# Tuning a helical minibinder against a DUF551 domain-containing protein

The starting design is a 63-residue minibinder that lays its third helix across the strands and loops of a DUF551 domain-containing protein.

Target sequence: MAEKRLIYAEDVIQHLEKWIIEAEKCEAASTYIVAATLKHVLKLVNLAPTAHPACTCQKWHPASEIPLLHHEVDENKCEGTIECDVSEQILLYTEEEGYKVGVYMKDCYGFDGWLNPDYGGTIHHVVEWQYPQKPSRERG

Starting binder: SADEIVEALFYKYMDNPEIRERQLRIAKEQLRAAKSEEETRELIIAYYHMLRRYRILKRFRER

Structure prediction before any mutation:
Amino acid sequence: MAEKRLIYAEDVIQHLEKWIIEAEKCEAASTYIVAATLKHVLKLVNLAPTAHPACTCQKWHPASEIPLLHHEVDENKCEGTIECDVSEQILLYTEEEGYKVGVYMKDCYGFDGWLNPDYGGTIHHVVEWQYPQKPSRERG
Amino acid sequence: SADEIVEALFYKYMDNPEIRERQLRIAKEQLRAAKSEEETRELIIAYYHMLRRYRILKRFRER
Repeated sequence: MAEKRLIYAEDVIQHLEKWIIEAEKCEAASTYIVAATLKHVLKLVNLAPTAHPACTCQKWHPASEIPLLHHEVDENKCEGTIECDVSEQILLYTEEEGYKVGVYMKDCYGFDGWLNPDYGGTIHHVVEWQYPQKPSRERG
Repeated sequence: SADEIVEALFYKYMDNPEIRERQLRIAKEQLRAAKSEEETRELIIAYYHMLRRYRILKRFRER
């Protein structure tokens, strides 16, 4: 079974950069090898081609499947720290309104669902969803 | 009043005036249809959380 899982390269890059810095602080011979290896992995991540629509297998996902989420922290000195997991903007197909753009969110107050990014309202009865195709730069 | 509370929330959190006025009109209609003080309170809380989530999504989009 070939199950493809998309990830945000920048999230991986940020972790690799953090670990390289920590390895270099130690200055032990063994950590030099670790740092060099991590730099090689970072180079490979940066050289990897951006996922092409034909290569990413454009397909509709069932509503029971949750898209890739990344952790967000909203810090406010007066309101405290709010944490949530959110997706990028996603193309949705809904029963009542057809195609819409939405964002999936899980917040610390128990919300777990699709939101309209224009005002934060819930999008109901999502049937299927798809990662949006980026426009071609060659077509201007 | 409930209308005034919801208006204050929308003006504090919603920066798009066209969307703000449309959604505020909907919110006031729902408040008018509320059948109890408890339902009114639940609506205000629901709109607060809706607008808070909008703020989070806006910050994410601006990065």

Residues numbered up to 63 below are the binder's, and those from 70 up are the target's. The middle of the helix covers the target's Val103, Met105, Phe111 and Leu115 and the loop around Tyr119, while binder arginines pair with the acidic Glu72, Asp74, Glu79 and Asp107.

Nobody measured binding here: every structure and outcome comes from a prediction model. Each round edits the incumbent, meaning the best design so far, and is judged against it.

## Round 1

Threonine goes in place of Ile19, which rests on the target's Asp118, and leucine in place of His49, which lies against Tyr109. Predicted affinity rises, and this becomes the incumbent.

Thr19 only grazes Asp118 and Tyr119, and Leu49 has no consistent partner. Elsewhere, Tyr48 gains packing and a hydrogen bond with Glu79, while Arg55 loses its salt bridge there. Leucine's preference for helices may help, but neither swap can be credited alone.

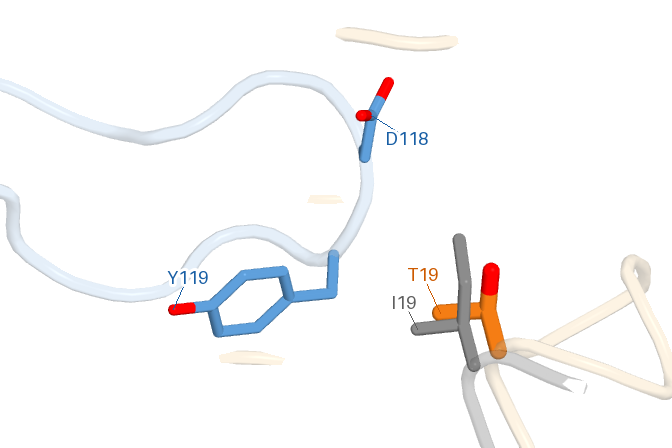
Threonine in place of Ile19 near Asp118 and Tyr119, with the old side chain gray, the new one orange and target residues blue. In every panel, a dashed line is a polar contact in that particular model; the discussion ignores those that don't recur across predictions.

## Round 2

This round puts lysine in place of Arg59, a salt-bridge partner of the target's Asp74. Predicted affinity holds about level, so the incumbent stays. Lys59 hardly reaches Asp74, suggesting that the bridge contributes little.

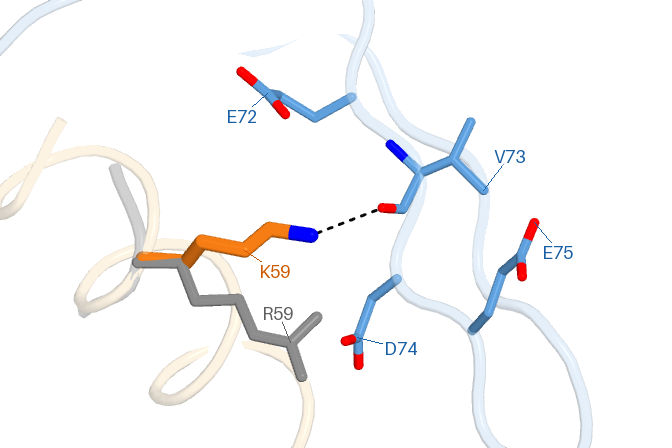
Lysine in place of Arg59, with the target's Glu72 through Glu75.

## Round 3

Glycine goes in place of Met50, which covers the target's Tyr119, Gly120 and Gly121. Leucine goes in place of Arg52, which in the incumbent pairs with Asp74 and Glu79, hydrogen-bonds to the Gly80 backbone and touches Ile82. The result is a far poorer predicted binder and is dropped.

Gly50 loses hold of the loop, Leu52 keeps only Ile82, and Tyr48 leaves Glu79. Glycine removes packing and tends to destabilize helices, making it a plausible but unproven culprit.

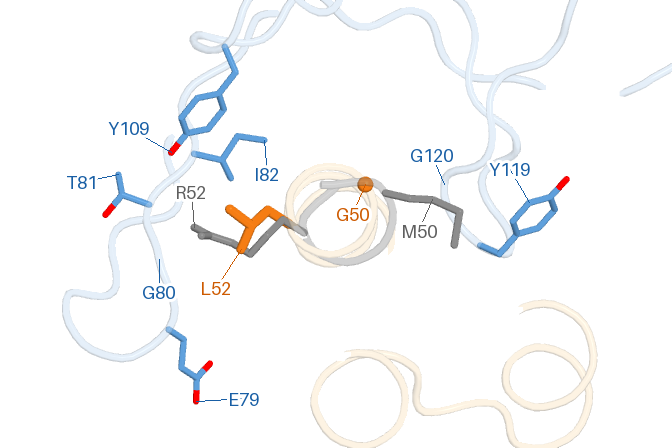
Leucine in place of Arg52 and glycine in place of Met50, with the target's Glu79, Ile82, Tyr109 and Tyr119.

## Round 4

The swap is glutamine in place of Tyr54, whose ring sits against the target's Asp118 and Tyr119. Predicted affinity falls, and tyrosine stays. Gln54 touches only Tyr119, so a broad, rigid ring probably covers this loop better than a flexible amide.

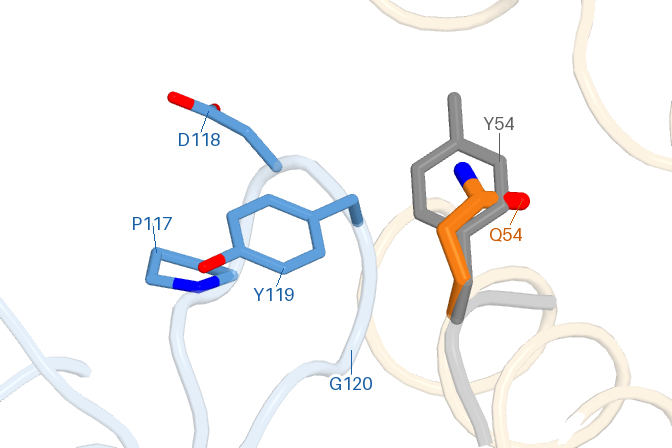
Glutamine in place of Tyr54 beside the target's Pro117 through Gly120.

## Round 5

Alanine goes in place of Arg59, the arginine paired with the target's Asp74. Predicted affinity is essentially unchanged, as is the incumbent. Ala59 makes no lasting contact, which, as with lysine, suggests a dispensable salt bridge.

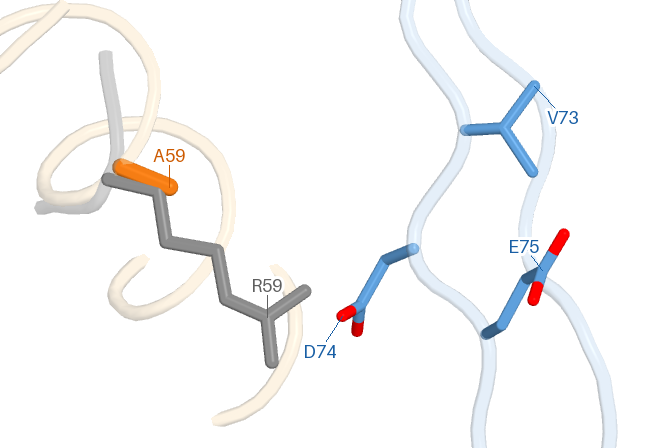
Alanine in place of Arg59 near the target's Val73, Asp74 and Glu75.

## Round 6

Here we have tyrosine in place of Gln23, which touches the target's Tyr119, and leucine in place of Phe60, which leans on Glu72. The variant is a comparable predicted binder and is not kept. Tyr23 still meets Tyr119, and Leu60 reaches Val86 as well as Glu72. Both positions appear to have some latitude.

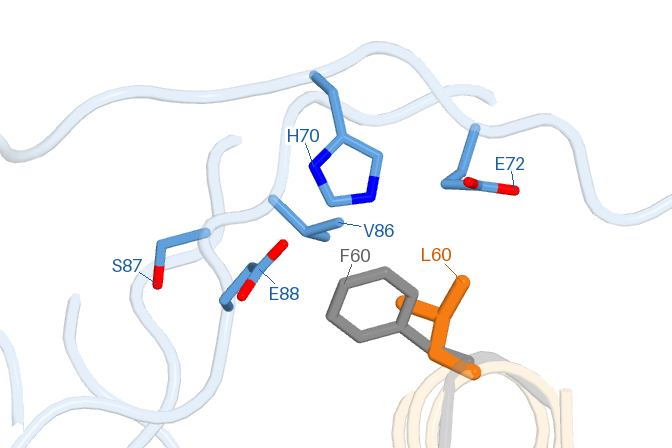
Leucine in place of Phe60, with the target's His70, Glu72, Val86 and Glu88.

## Round 7

Histidine goes in place of Tyr54, which contacts the target's Asp118 and Tyr119, and lysine in place of Arg63, which pairs with Glu72. Predicted affinity falls, and both are discarded.

His54 keeps both contacts and adds a hydrogen bond to the Asp118 backbone, while Lys63 retains the salt bridge. The contacts don't explain the decline, though a need for tyrosine's larger ring would also fit round 4.

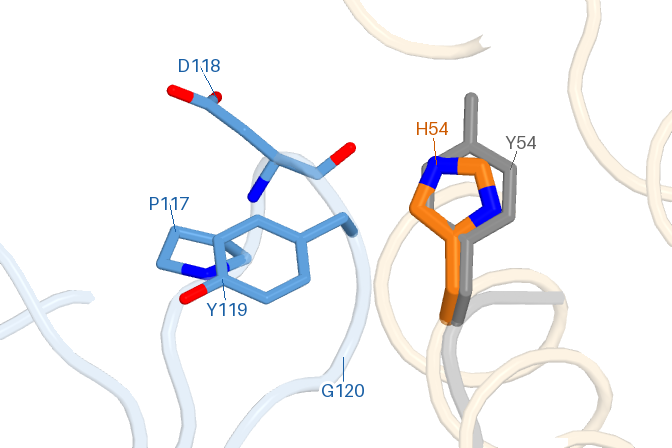
Histidine in place of Tyr54 against the target's Pro117 through Gly120.

## Round 8

One swap is glutamine in place of Arg52, which engages the target's Asp74, Glu79, Gly80 and Ile82. The other is methionine in place of Arg61, which hydrogen-bonds to the Pro117 backbone. This makes a poorer predicted binder, so the incumbent stands.

Gln52 merely brushes Glu79 and Ile82, and Met61 settles against Gln89 and Pro117 without the hydrogen bond. Both swaps remove positive charge facing an acidic target, and either could be responsible.

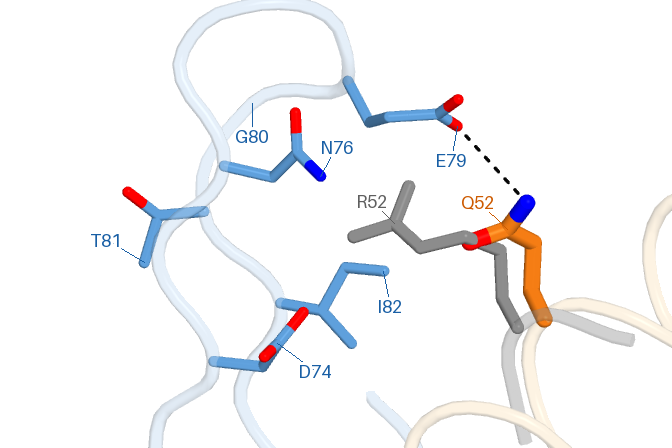
Glutamine in place of Arg52, with the target's Asp74, Glu79, Gly80 and Ile82.

## Round 9

Glutamate goes in place of Gln23, next to the target's Tyr119, and leucine in place of Arg61, the hydrogen-bond donor to the Pro117 backbone. Predicted affinity falls sharply, and neither is kept.

Glu23 stays on Tyr119, while Leu61 touches only Gln89. The lost hydrogen bond may matter, as may adding negative charge near the loop carrying Asp118.

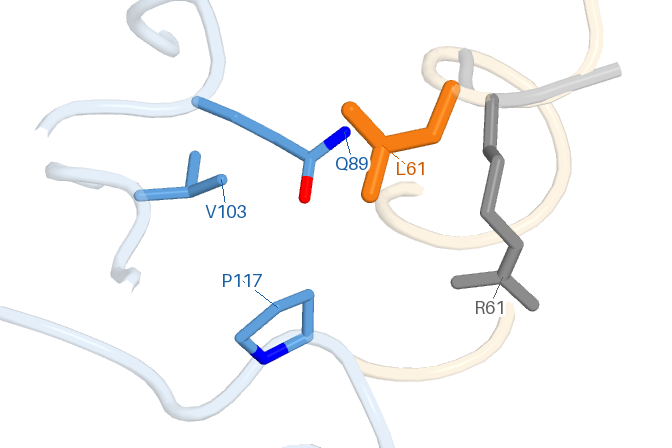
Leucine in place of Arg61 near the target's Gln89, Val103 and Pro117.

## Round 10

The edit is isoleucine in place of Phe60, which rests on the target's Glu72. Predicted affinity stays about the same, and phenylalanine remains. Ile60 lies on Val86, Glu88 and Val103 instead, so this site seems to accept different hydrophobic shapes.

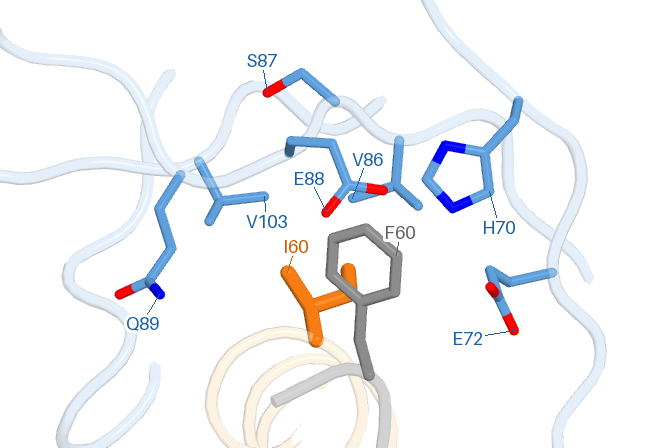
Isoleucine in place of Phe60, with the target's Glu72, Val86, Glu88 and Val103.

## Round 11

Tyrosine goes in place of Lys12, which forms a salt bridge with the target's Glu79, and lysine in place of Met50, which spans Tyr119 through Gly121. The pair gives a much poorer predicted binder and is set aside.

Tyr12 scarcely meets Glu79, Tyr48 lets go of it, and Lys50 keeps only Gly120. Together with round 3, this hints that the loop needs methionine's nonpolar cover, although position 50 never changes alone.

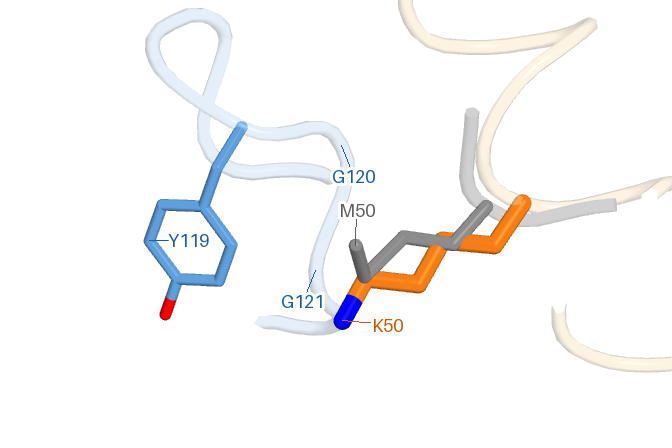
Lysine in place of Met50 beside the target's Tyr119, Gly120 and Gly121.

## Round 12

This round has methionine in place of Gln23, which contacts the target's Tyr119, and isoleucine in place of Leu57, which sits on Val103, Met105, Leu115 and Pro117. Predicted affinity shows no real change, and the incumbent holds. Both new side chains keep the old partners, consistent with a neutral exchange or with effects that cancel.

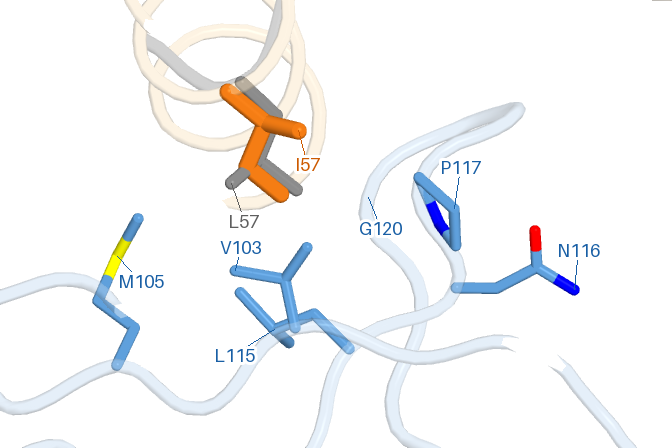
Isoleucine in place of Leu57 among the target's Val103, Met105, Leu115 and Pro117.

## Round 13

Leucine goes in place of Tyr13, which hydrogen-bonds to the target's Glu79. It also goes in place of Arg52, the partner of Asp74, Glu79, Gly80 and Ile82. This is a better predicted binder, and it takes over as the incumbent.

Leu13 leans on Glu79, and Leu52 nestles against Gly80, Ile82 and Tyr109. Tyr48 now hydrogen-bonds to the backbone of Glu79, and Arg55 to that of Asp74. Nonpolar packing may compensate for the lost salt bridges, though the swaps share the credit. Since Leu52 is acceptable here, suspicion for round 3 shifts further toward Gly50.

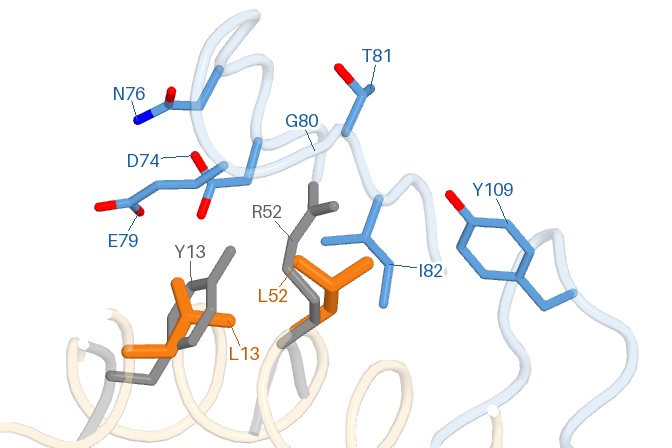
Leucines in place of Arg52 and Tyr13, with the target's Glu79, Gly80, Ile82 and Tyr109.

## Round 14

Phenylalanine goes in place of Gln23, which touches the target's Tyr119, and histidine in place of Tyr48, which hydrogen-bonds to the Glu79 backbone. Predicted affinity falls steeply, and the variant is dropped.

The model cannot place this binder reliably, leaving no new contacts to interpret. The earlier tolerance of tyrosine at position 23 points tentatively to the loss of Tyr48.

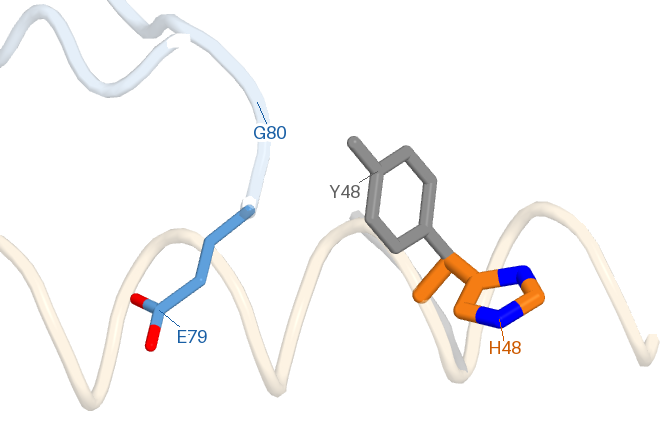
Histidine in place of Tyr48 near the target's Glu79 and Gly80, with the variant laid onto the earlier design's pose.

## Round 15

The swap is phenylalanine in place of Leu52, which fits against the target's Gly80, Ile82 and Tyr109. A far poorer predicted binder results, so leucine stays.

Phe52 finds no stable contact, and Lys12 and Leu13 both come away from Glu79. The rigid ring is probably too bulky for a site that accommodates leucine or flexible arginine.

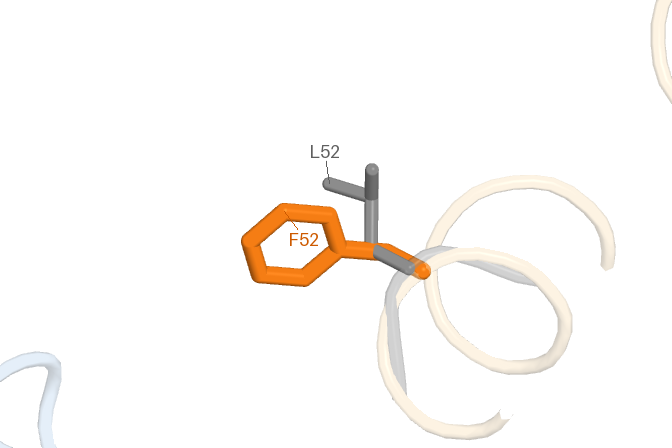
Phenylalanine in place of Leu52, with the old binder laid onto the new pose and no target residue close enough to draw.

## Round 16

Isoleucine goes in place of Leu57, this time alone, at the patch formed by the target's Val103, Met105, Leu115 and Pro117. Predicted affinity rises, and the swap is carried forward.

Ile57 keeps the same partners, but neighboring Ile56 trades Met105 for Glu72 and Val73, and Phe60 gains Glu72. The different branching may reseat the helix subtly. In round 12, Met23 or the older background could have masked the benefit.

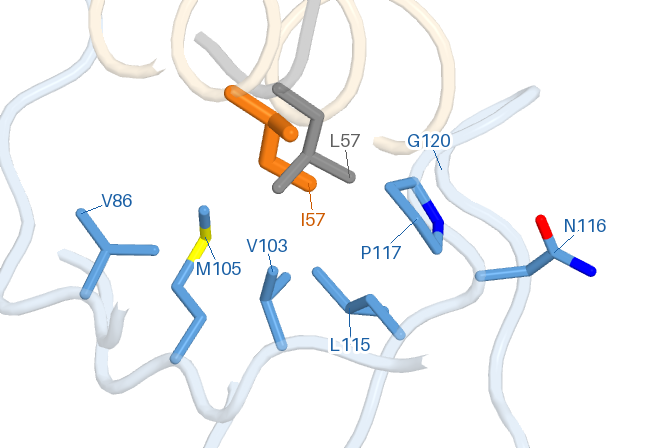
Isoleucine in place of Leu57, with the target's Val86, Val103, Met105, Leu115 and Pro117.

## What this target wants

The best design comes from round 16 and carries Leu13, Thr19, Leu49, Leu52 and Ile57. It is a far better predicted binder than the start, with a confidently modelled interface.

Final binder: SADEIVEALFYKLMDNPETRERQLRIAKEQLRAAKSEEETRELIIAYYLMLLRYRIIKRFRER

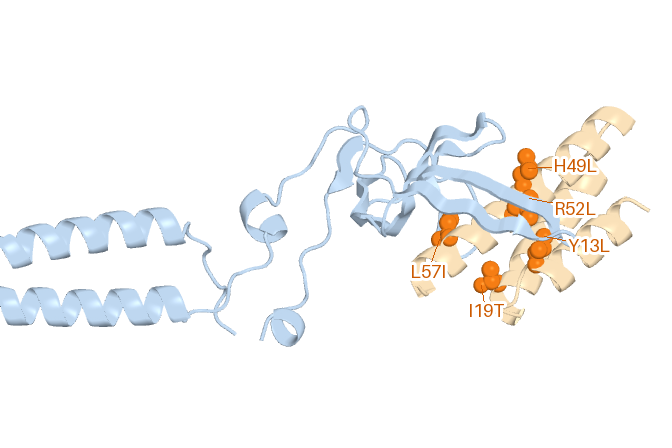
The final complex, with the target pale blue, the binder pale orange and side chains that differ from the start as orange spheres.

The predictions favor a helix with well-fitted nonpolar side chains: isoleucine at 57 on the target's Val103, Met105, Leu115 and Pro117, and leucine at 52, alongside Leu13, near Gly80 and Ile82. They favor keeping Tyr54 on the Tyr119 loop and, on evidence from paired swaps only, Met50 on that loop, Tyr48 at Glu79 and arginine at 61, although Arg61 shows no steady contact in the final model.

The binder's Arg53, Arg55 and Ile56 also contact the target extensively but are never varied. Position 59 can do without its salt bridge, position 60 accepts other hydrophobic residues, and position 23 seems to allow some uncharged replacements.

The predictions argue against phenylalanine at 52 and smaller polar residues at 54 and, less directly, against glycine or lysine at 50 and added negative charge near the target's Asp118.